The target is a Dabb family protein from Kiritimatiellota, possibly a single domain of it. The binder, a nanobody, meets it at a site formed by helices and neighbouring strands.

Target sequence: MIKHIVIWTMKEEATLEQKTEMKNRLEALDGKVSELRKIEVGIDDDSGTISLTSEFDSIDDLNAYQEHPDHQAVVGLVRTLVCSRIACDYTA

Starting nanobody: QVQLVESGGGLVQAGGSLRLSCAASGSILSKNDVGWYRQAPGKQRELVAAITSGGGTNYADSVKGRFTLSRDNAKNTVYLQMNSLKPEDTAVYYCNVQLRGDYWGQGTQVTVSS

Folding the sequences together gives this model.
């Protein structure tokens, strides 16, 4: 099992409505991307960050998720709202 | 390993044009959302334009109508056409792809003199 963890630092001007849209669009990938086993997105307004926790059966499935058209459309939205991104992938 | 290479930067007079290229091996640029960013001295890196795998584009307000993204899938290359350049467009320009990691090129310098 592969865990894919992402933390984004959000732009100062990103509103709660925009952050909530980002969360909802990421979580809506569940059921649309067959390789995606689990996904959860959390908003931490105190630190100005958003986190994603997700699971895959293999690295190949993670790579397929990354390139999936529905995911790449969400990446387009994410680019407009964030300052930086850190990712951690590990075997559990 | 993903390697991105920007090219096409240089010195140009205000009102001039440049075309930047972002090249990569394989099909990385044809399958993924690609972003162009710029960083001026003493400033934070900012998103300039992005193109999705399906061809949809997004531009920063400061460049709308002057910059145009396009993709050549046969060459695995993304182009940023920059017209009507202004001194404030002076920066190092980077292309970016977000996969498991966040992949950047080394950047190409654009200098617009008045």
């Amino acid at each position: 099992m592969i865990k894919h963890i992402v933390i984004w630092t959000m732009k100062e001007e990103a509103t709660l409505e925009q952050k909530t849209e980002m969360k909802n669009r990421l979580e809506a990938l569940d059921g649309k991307v067959s390789e995606l086993r689990k996904i959860e997105v959390g908003i931490d307004d105190d630190s100005g960050t958003i986190s994603l926790t997700s699971e895959f059966d293999s690295i190949d499935d993670l790579n397929a998720y990354q390139e999936h058209p529905d995911h790449q459309a969400v990446v387009g939205l994410v680019r407009t709202l964030v300052c930086s991104r850190i990712a951690c992938d590990y075997t559990a | 390993q993903v390697q991105l290479v920007e090219s096409g930067g240089g010195l140009v007079q205000a009102g001039g044009s440049l075309r930047l290229s972002c090249a990569a091996s394989g099909s990385i640029l044809s399958k993924n959302d690609v972003g162009w960013y710029r960083q001026a001295p003493g400033k934070q890196r900012e998103l300039v334009a992005a193109i999705t795998s399906g061809g949809g584009t997004n531009y920063a307000d400061s460049v709308k109508g002057r910059f145009t993204l396009s993709r050549d899938n046969a060459k695995n290359t993304v182009y940023l056409q920059m017209n009507s350049l202004k001194p404030e467009d002076t920066a190092v320009y980077y292309c970016n792809v977000q996969l498991r990691g966040d992949y950047w090129g080394q950047g190409t310098q654009v200098t617009v003199s008045s």

Every structure and outcome here is computed, so the effects are plausible predictions that no measurement has checked. Numbering runs sequentially along each chain, without an antibody scheme. Changes are always the nanobody's, and every residue named from Ile59 to Asp89 is the target's. Each candidate is built from and compared with the incumbent, the best design so far.

At the start, the nanobody's CDR1 forms salt bridges from Lys31 to Glu67 and from Asp33 to Arg79, both on the target's helices. Its CDR3 reaches the strands, at Arg85 and Asp89.

What does V34M + R100Y do to the starting design? It is predicted to weaken binding. Val34 in CDR1 only grazes the target's Arg79, whereas Arg100 in CDR3 lies against Leu62 and pairs with Asp89. The candidate has no reliable pose. Tyrosine cannot supply that positive charge, a plausible cause, though the methionine may contribute.

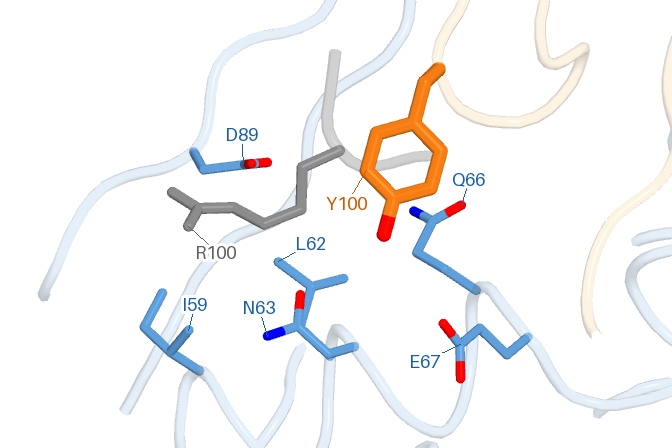
R100Y laid onto the earlier pose near Leu62 and Asp89, with the old side chain gray, the new one orange and target residues blue. Here and below, any dashes link polar atoms that lie close in one sampled model; some don't hold up in repeat predictions, and the text doesn't count them.

How does N32Y + L99R fare? Predicted affinity is essentially unchanged, and the incumbent stays. In CDR1, Asn32 rests on the target's Gln72, while Tyr32 leans on Gln66 and Glu67 instead. In CDR3, Leu99 has a backbone hydrogen bond to Arg85, but Arg99 merely brushes Asn63 and Gln66. The nanobody's Gln98 also shifts from Val75 to Arg79 and Arg85. Gains and losses may cancel.

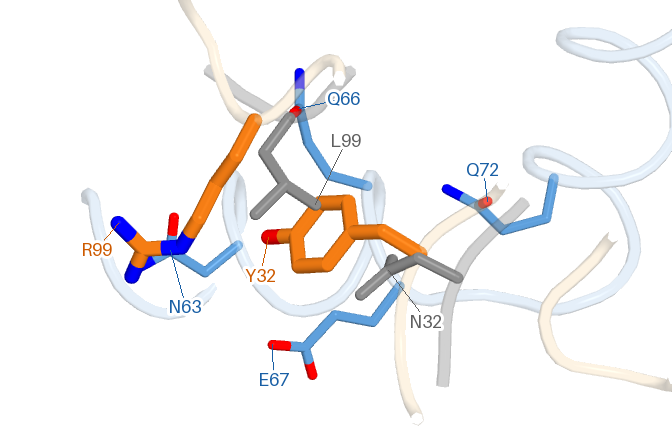
N32Y + L99R beside the target's Asn63, Gln66, Glu67 and Gln72.

What follows from I28V + Q98L? Predicted affinity falls. Ile28 in CDR1 hardly reaches the target's Glu67, and Gln98 in CDR3 sits against Val75. Leucine might seem a natural partner for valine, but no dependable pose emerges. With two target arginines nearby, a purely hydrocarbon side chain may fit poorly, although neither change is isolated.

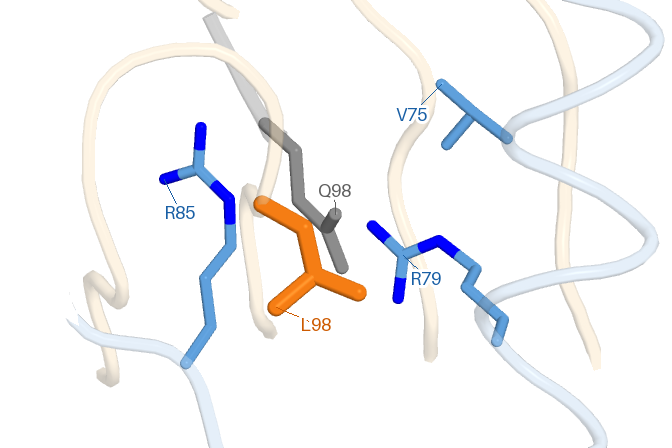
Q98L with the target's Val75, Arg79 and Arg85.

What is the effect of N32L + R100W? The pair is predicted to weaken binding. It replaces Asn32, which touches the target's Gln72, and Arg100, which bridges to Asp89, and leaves the pose uncertain. Tryptophan offers a broad surface for Leu62 but no charge for the aspartate, which may be the greater need.

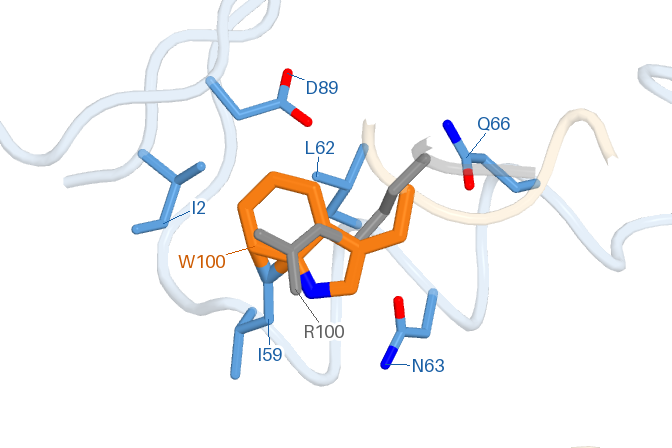
R100W among the target's Ile59, Leu62, Asn63 and Asp89.

Where does N96Q + V97F lead? Predicted affinity drops. At the base of CDR3, Asn96 hydrogen bonds to the target's Arg79 through both backbone and side chain, while Val97 scarcely touches it. No trustworthy pose is found. A longer amide could misplace those bonds, or the phenyl ring could crowd the loop.

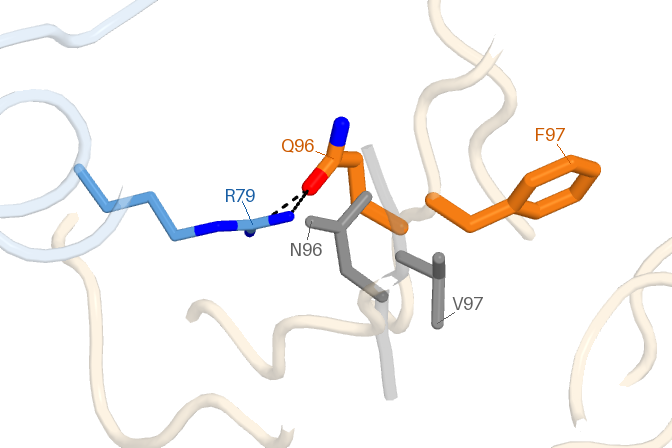
N96Q + V97F next to the target's Arg79.

What happens with D33Y + Q98E? It is predicted to strengthen binding, and this candidate becomes the incumbent. Asp33 had a salt bridge to the target's Arg79, whereas Tyr33 lies along the helix over Gln72, Val75 and Gly76. Glu98 keeps its predecessor's Val75 contact, forms salt bridges with both Arg79 and Arg85, and hydrogen bonds to Gln66.

In effect the negative charge moves to where it reaches two arginines, while a ring covers the flat patch at a glycine. The nanobody's Lys31 and Ser53 gain backbone hydrogen bonds to Gln72, and Arg100 gains one to Arg85, though framework Tyr37 and Leu47 let go of Arg79. This comparison cannot divide the credit between the changes.

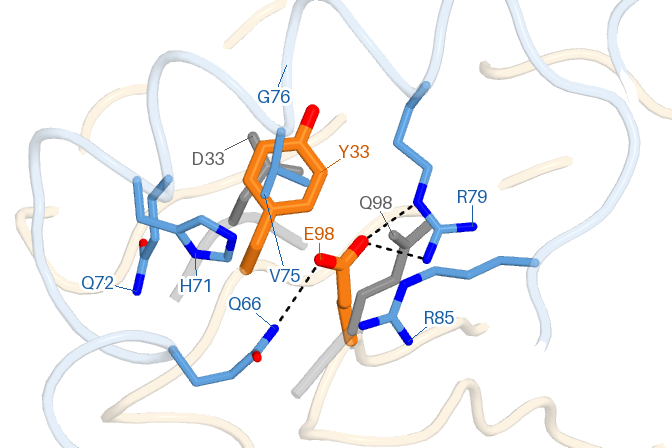
D33Y + Q98E facing the target's Gln72, Val75, Gly76, Arg79 and Arg85.

What does K31R + Y33V do? Predicted affinity falls sharply. Lys31 rests on the target's Glu67 with a backbone bond to Gln72, and Tyr33 spans three helix residues. The candidate cannot be placed with confidence. Arginine preserves the charge, so valine's short reach is the likelier cause, though this is unproven.

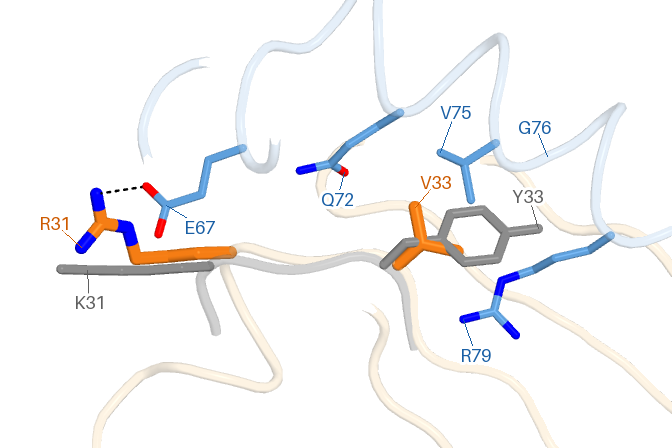
K31R + Y33V near the target's Glu67, Gln72, Val75 and Gly76.

How does T52N fare on its own? It is predicted to weaken binding greatly. Thr52 in CDR2 makes only glancing contact with the target's Gln72, yet with asparagine there is no reliable pose. The contacts do not explain this. Perhaps the branched threonine shapes the loop that presents Ser53.

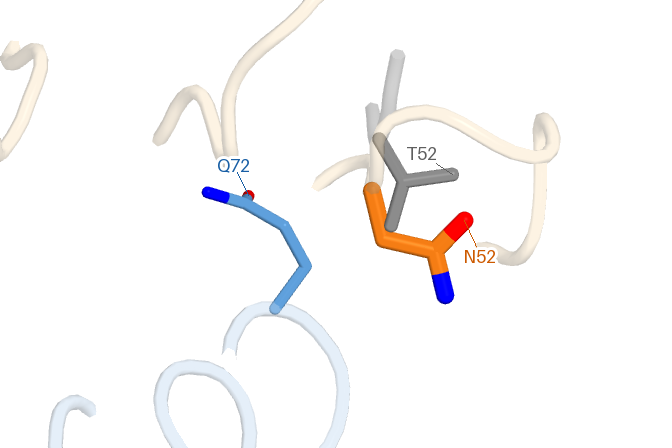
T52N beside the target's Gln72.

What comes of G54E? Predicted affinity rises, and the change is kept. Gly54 in CDR2 has no consistent contact, while Glu54 rests against the target's Pro69. No salt bridge appears, so the benefit probably comes from the side chain's carbon stem extending the interface onto the proline ring.

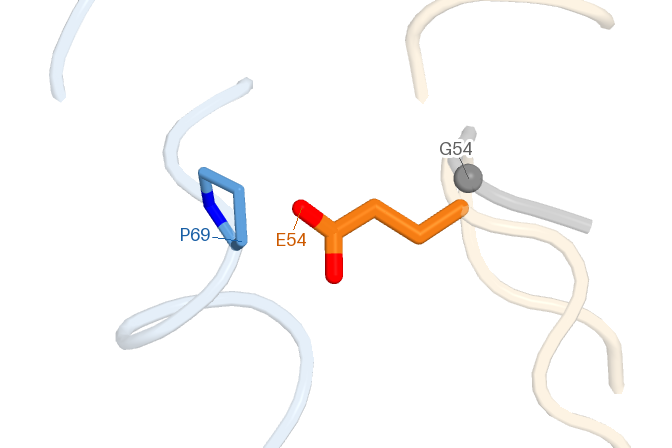
G54E with the target's Pro69.

What about N96T + E98T? This candidate is predicted to weaken binding severely. By now Asn96 only skims the target's Arg79, but Glu98 holds both Arg79 and Arg85 and hydrogen bonds to Gln66. No firm pose remains. Threonine is short and neutral, so the loss of glutamate is the natural suspect, though not an isolated one.

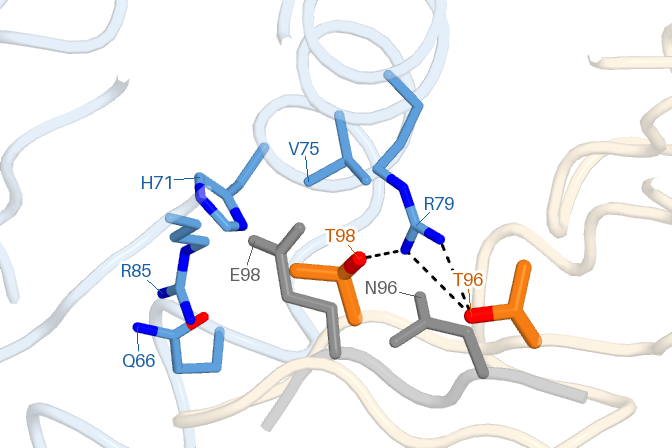
N96T + E98T near the target's Gln66, Val75, Arg79 and Arg85.

How does L99M + R100Y compare? Predicted affinity drops steeply, with the pose unresolved. Leu99 bonds to the target's Gln66 and Arg85 through its backbone, which methionine could in principle also do. Arg100 lies across Ile59 and Leu62 and pairs with Asp89. Once again, an aromatic ring seems a poor substitute for that long, charged side chain.

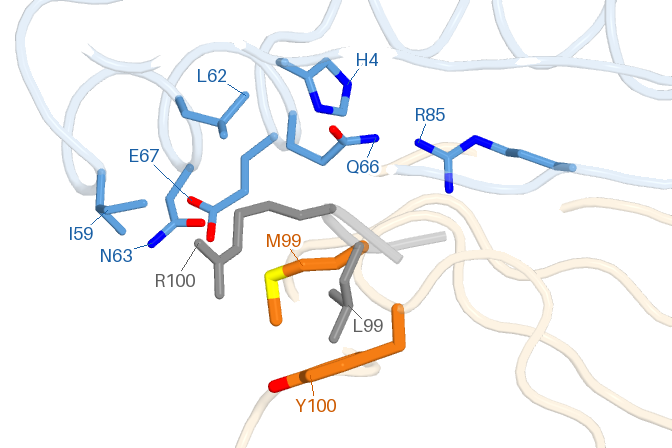
L99M + R100Y laid onto the earlier pose, by the target's Ile59, Leu62, Gln66 and Arg85.

What does L99F + G101K bring? It is predicted to strengthen binding, and both changes carry forward. Phe99 trades the backbone bonds of Leu99 for packing against the target's Asn63, Gln66 and Glu67. Lys101 loses the backbone bond that Gly101 made to Arg85 and only brushes Arg85 and Ala87. Glu98 also loses its bond to Gln66. The ring's added surface might compensate, but the contacts leave the source of the gain unclear.

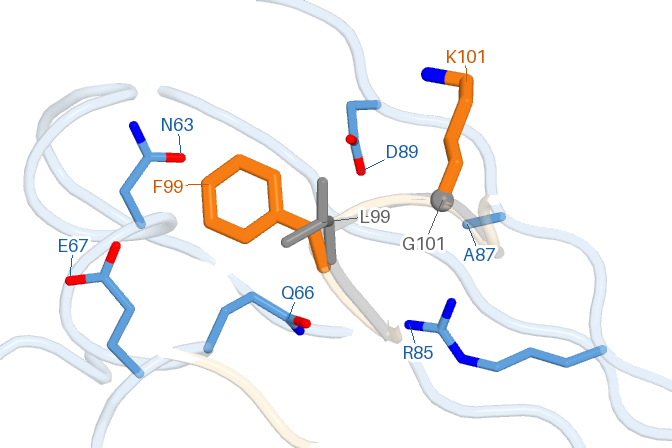
L99F + G101K with the target's Asn63, Gln66, Glu67, Arg85 and Ala87.

What results from T52G + E98I? Predicted affinity falls a long way, and no convincing pose is found. Isoleucine could match the packing of Glu98 on the target's Val75, but not its two salt bridges. Glycine removes the lightly contacting Thr52, whose replacement has already proved costly. Either change could be responsible.

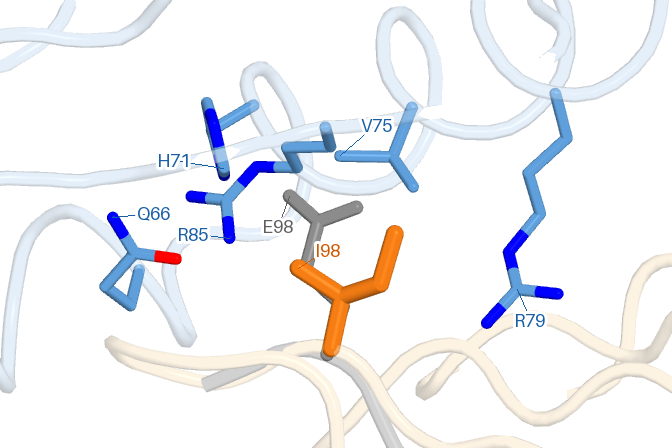
E98I by the target's Val75, Arg79 and Arg85.

What does Y33D + F99L, a return to two starting residues, do? It is predicted to weaken binding substantially. Asp33 regains its salt bridge with the target's Arg79, and other early contacts return, but Gly76 is uncovered and Lys31 and Ser53 lose their backbone bonds to Gln72. Leu99 packs against Gln66 alone. With Glu98 already serving Arg79, the aspartate may add little while costing CDR1 and CDR2 their seating on the helix.

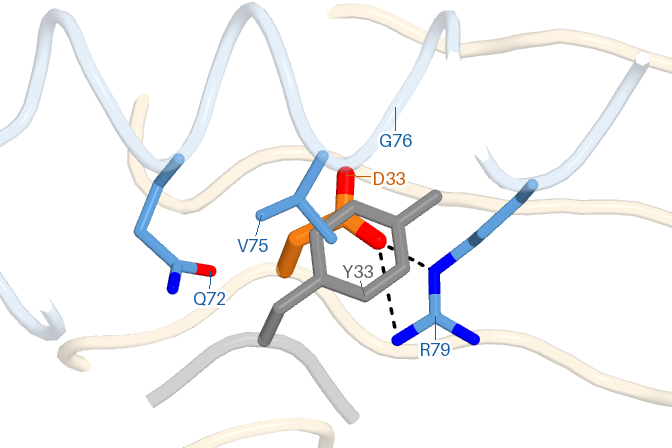
Y33D against the target's Gln72, Val75, Gly76 and Arg79.

How does N32Y + Y33F turn out? Predicted affinity declines. Phe33 still covers the target's Val75 and Gly76 but lacks tyrosine's contact with Gln72. Tyr32 presses on Gln66 and Glu67, which Asn32 only grazed, and Phe99 loses those same contacts. Arg100 also stops packing against Asp89. The rings at 32 and 99 may compete for one patch, and the missing hydroxyl at 33 may matter too.

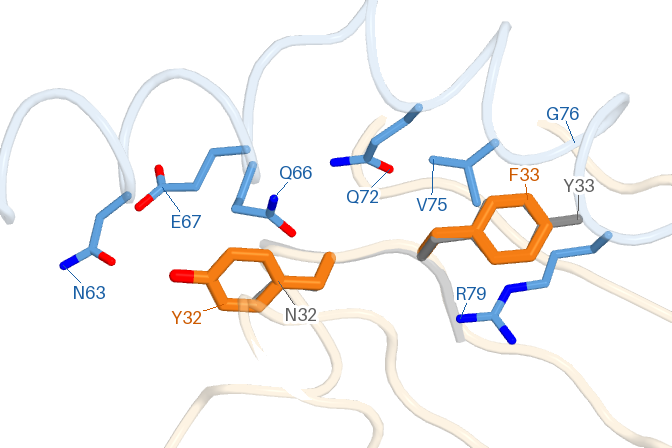
N32Y + Y33F with the target's Gln66, Glu67, Gln72, Val75 and Gly76.

What does R100N alone do? It is predicted to weaken binding by a wide margin. Arg100 packs against the target's Ile59 and Leu62, hydrogen bonds to Asn63, holds Arg85 through its backbone and pairs with Asp89. Asn100 keeps only Leu62. This single change isolates the position and, together with the tyrosine and tryptophan candidates, suggests that it needs both reach and positive charge.

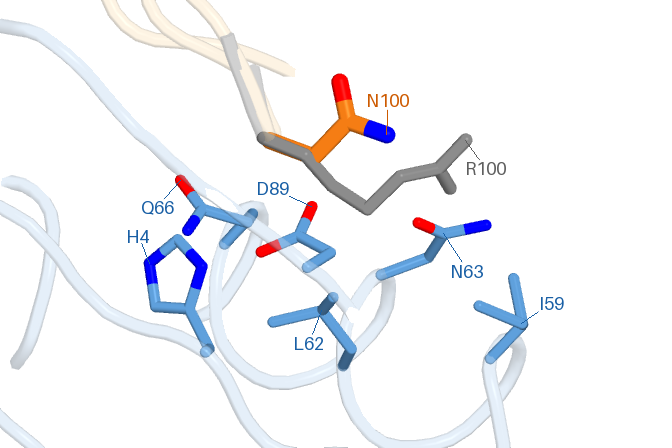
R100N among the target's Ile59, Leu62, Asn63 and Asp89.

And F99L by itself? Predicted affinity holds about level, so Phe99 stays. Leucine gives up the ring's packing on the target's Asn63, Gln66 and Glu67 but recovers backbone bonds to Gln66 and Arg85, and Glu98 again bonds to Gln66. The two arrangements appear equivalent. That points to Y33D as the costly half of Y33D + F99L, and suggests that the ring was not the main source of the gain from L99F + G101K.

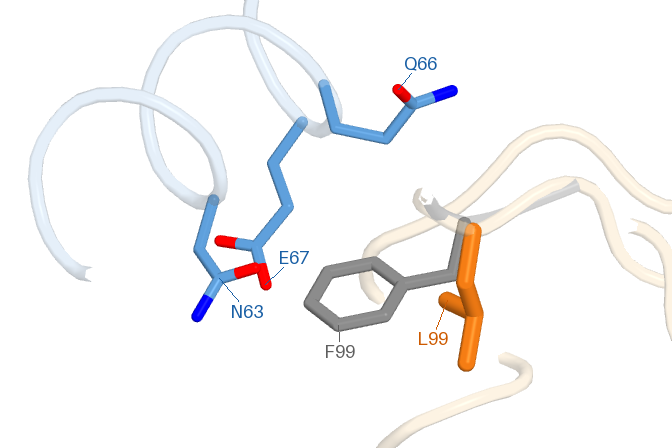
F99L beside the target's Asn63, Gln66 and Glu67.

What is the outcome of F99G + K101H? Predicted affinity rises, making this the new incumbent. Gly99 replaces the ring's packing with backbone hydrogen bonds to the target's Gln66 and Arg85. Where Lys101 was barely in contact, His101 bonds to Arg85 through its backbone, packs against Ala87 and hydrogen bonds to that residue's backbone. The nanobody's Asp102 loses a salt bridge with Arg85. A flexible glycine and a compact polar ring may let CDR3 settle along the strand, though their shares cannot be separated.

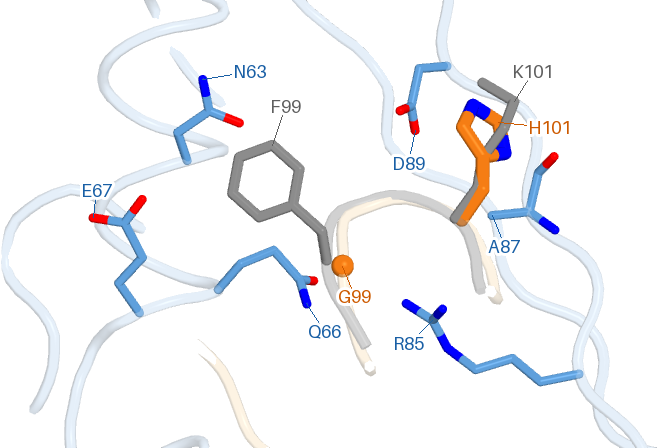
F99G + K101H with the target's Gln66, Arg85 and Ala87.

This candidate is the best overall. It carries D33Y + G54E + Q98E + L99G + G101H relative to the start, with a confidently modelled interface and much higher predicted affinity.

Final nanobody: QVQLVESGGGLVQAGGSLRLSCAASGSILSKNYVGWYRQAPGKQRELVAAITSEGGTNYADSVKGRFTLSRDNAKNTVYLQMNSLKPEDTAVYYCNVEGRHDYWGQGTQVTVSS

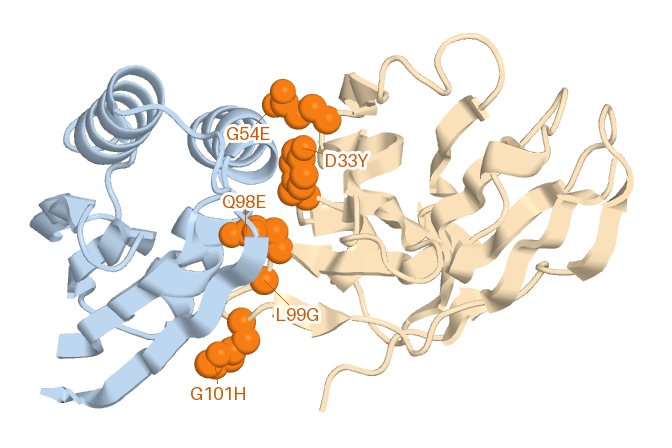
The final complex, with the target pale blue, the nanobody pale orange and side chains that differ from the start as orange spheres.

The predictions favor a binder whose CDR3 matches the target's charges: glutamate at 98 between Arg79 and Arg85, supported by Asp102 at Arg79, and arginine at 100 reaching past Ile59 and Leu62 to Asp89. Position 99 tolerates varied side chains and can work through its backbone alone, while histidine at 101 suits the strand at Ala87. On the helical side, they favor tyrosine at 33 over Gln72, Val75 and Gly76, Lys31 and Ser53 bonded to Gln72, and glutamate at 54 against Pro69.

They argue against replacing Arg100 or Thr52, even though the latter hardly touches the target, and against returning to aspartate at 33. Leucine, isoleucine or threonine at 98 and valine or phenylalanine at 33 also look unfavorable, although each was seen only alongside another change.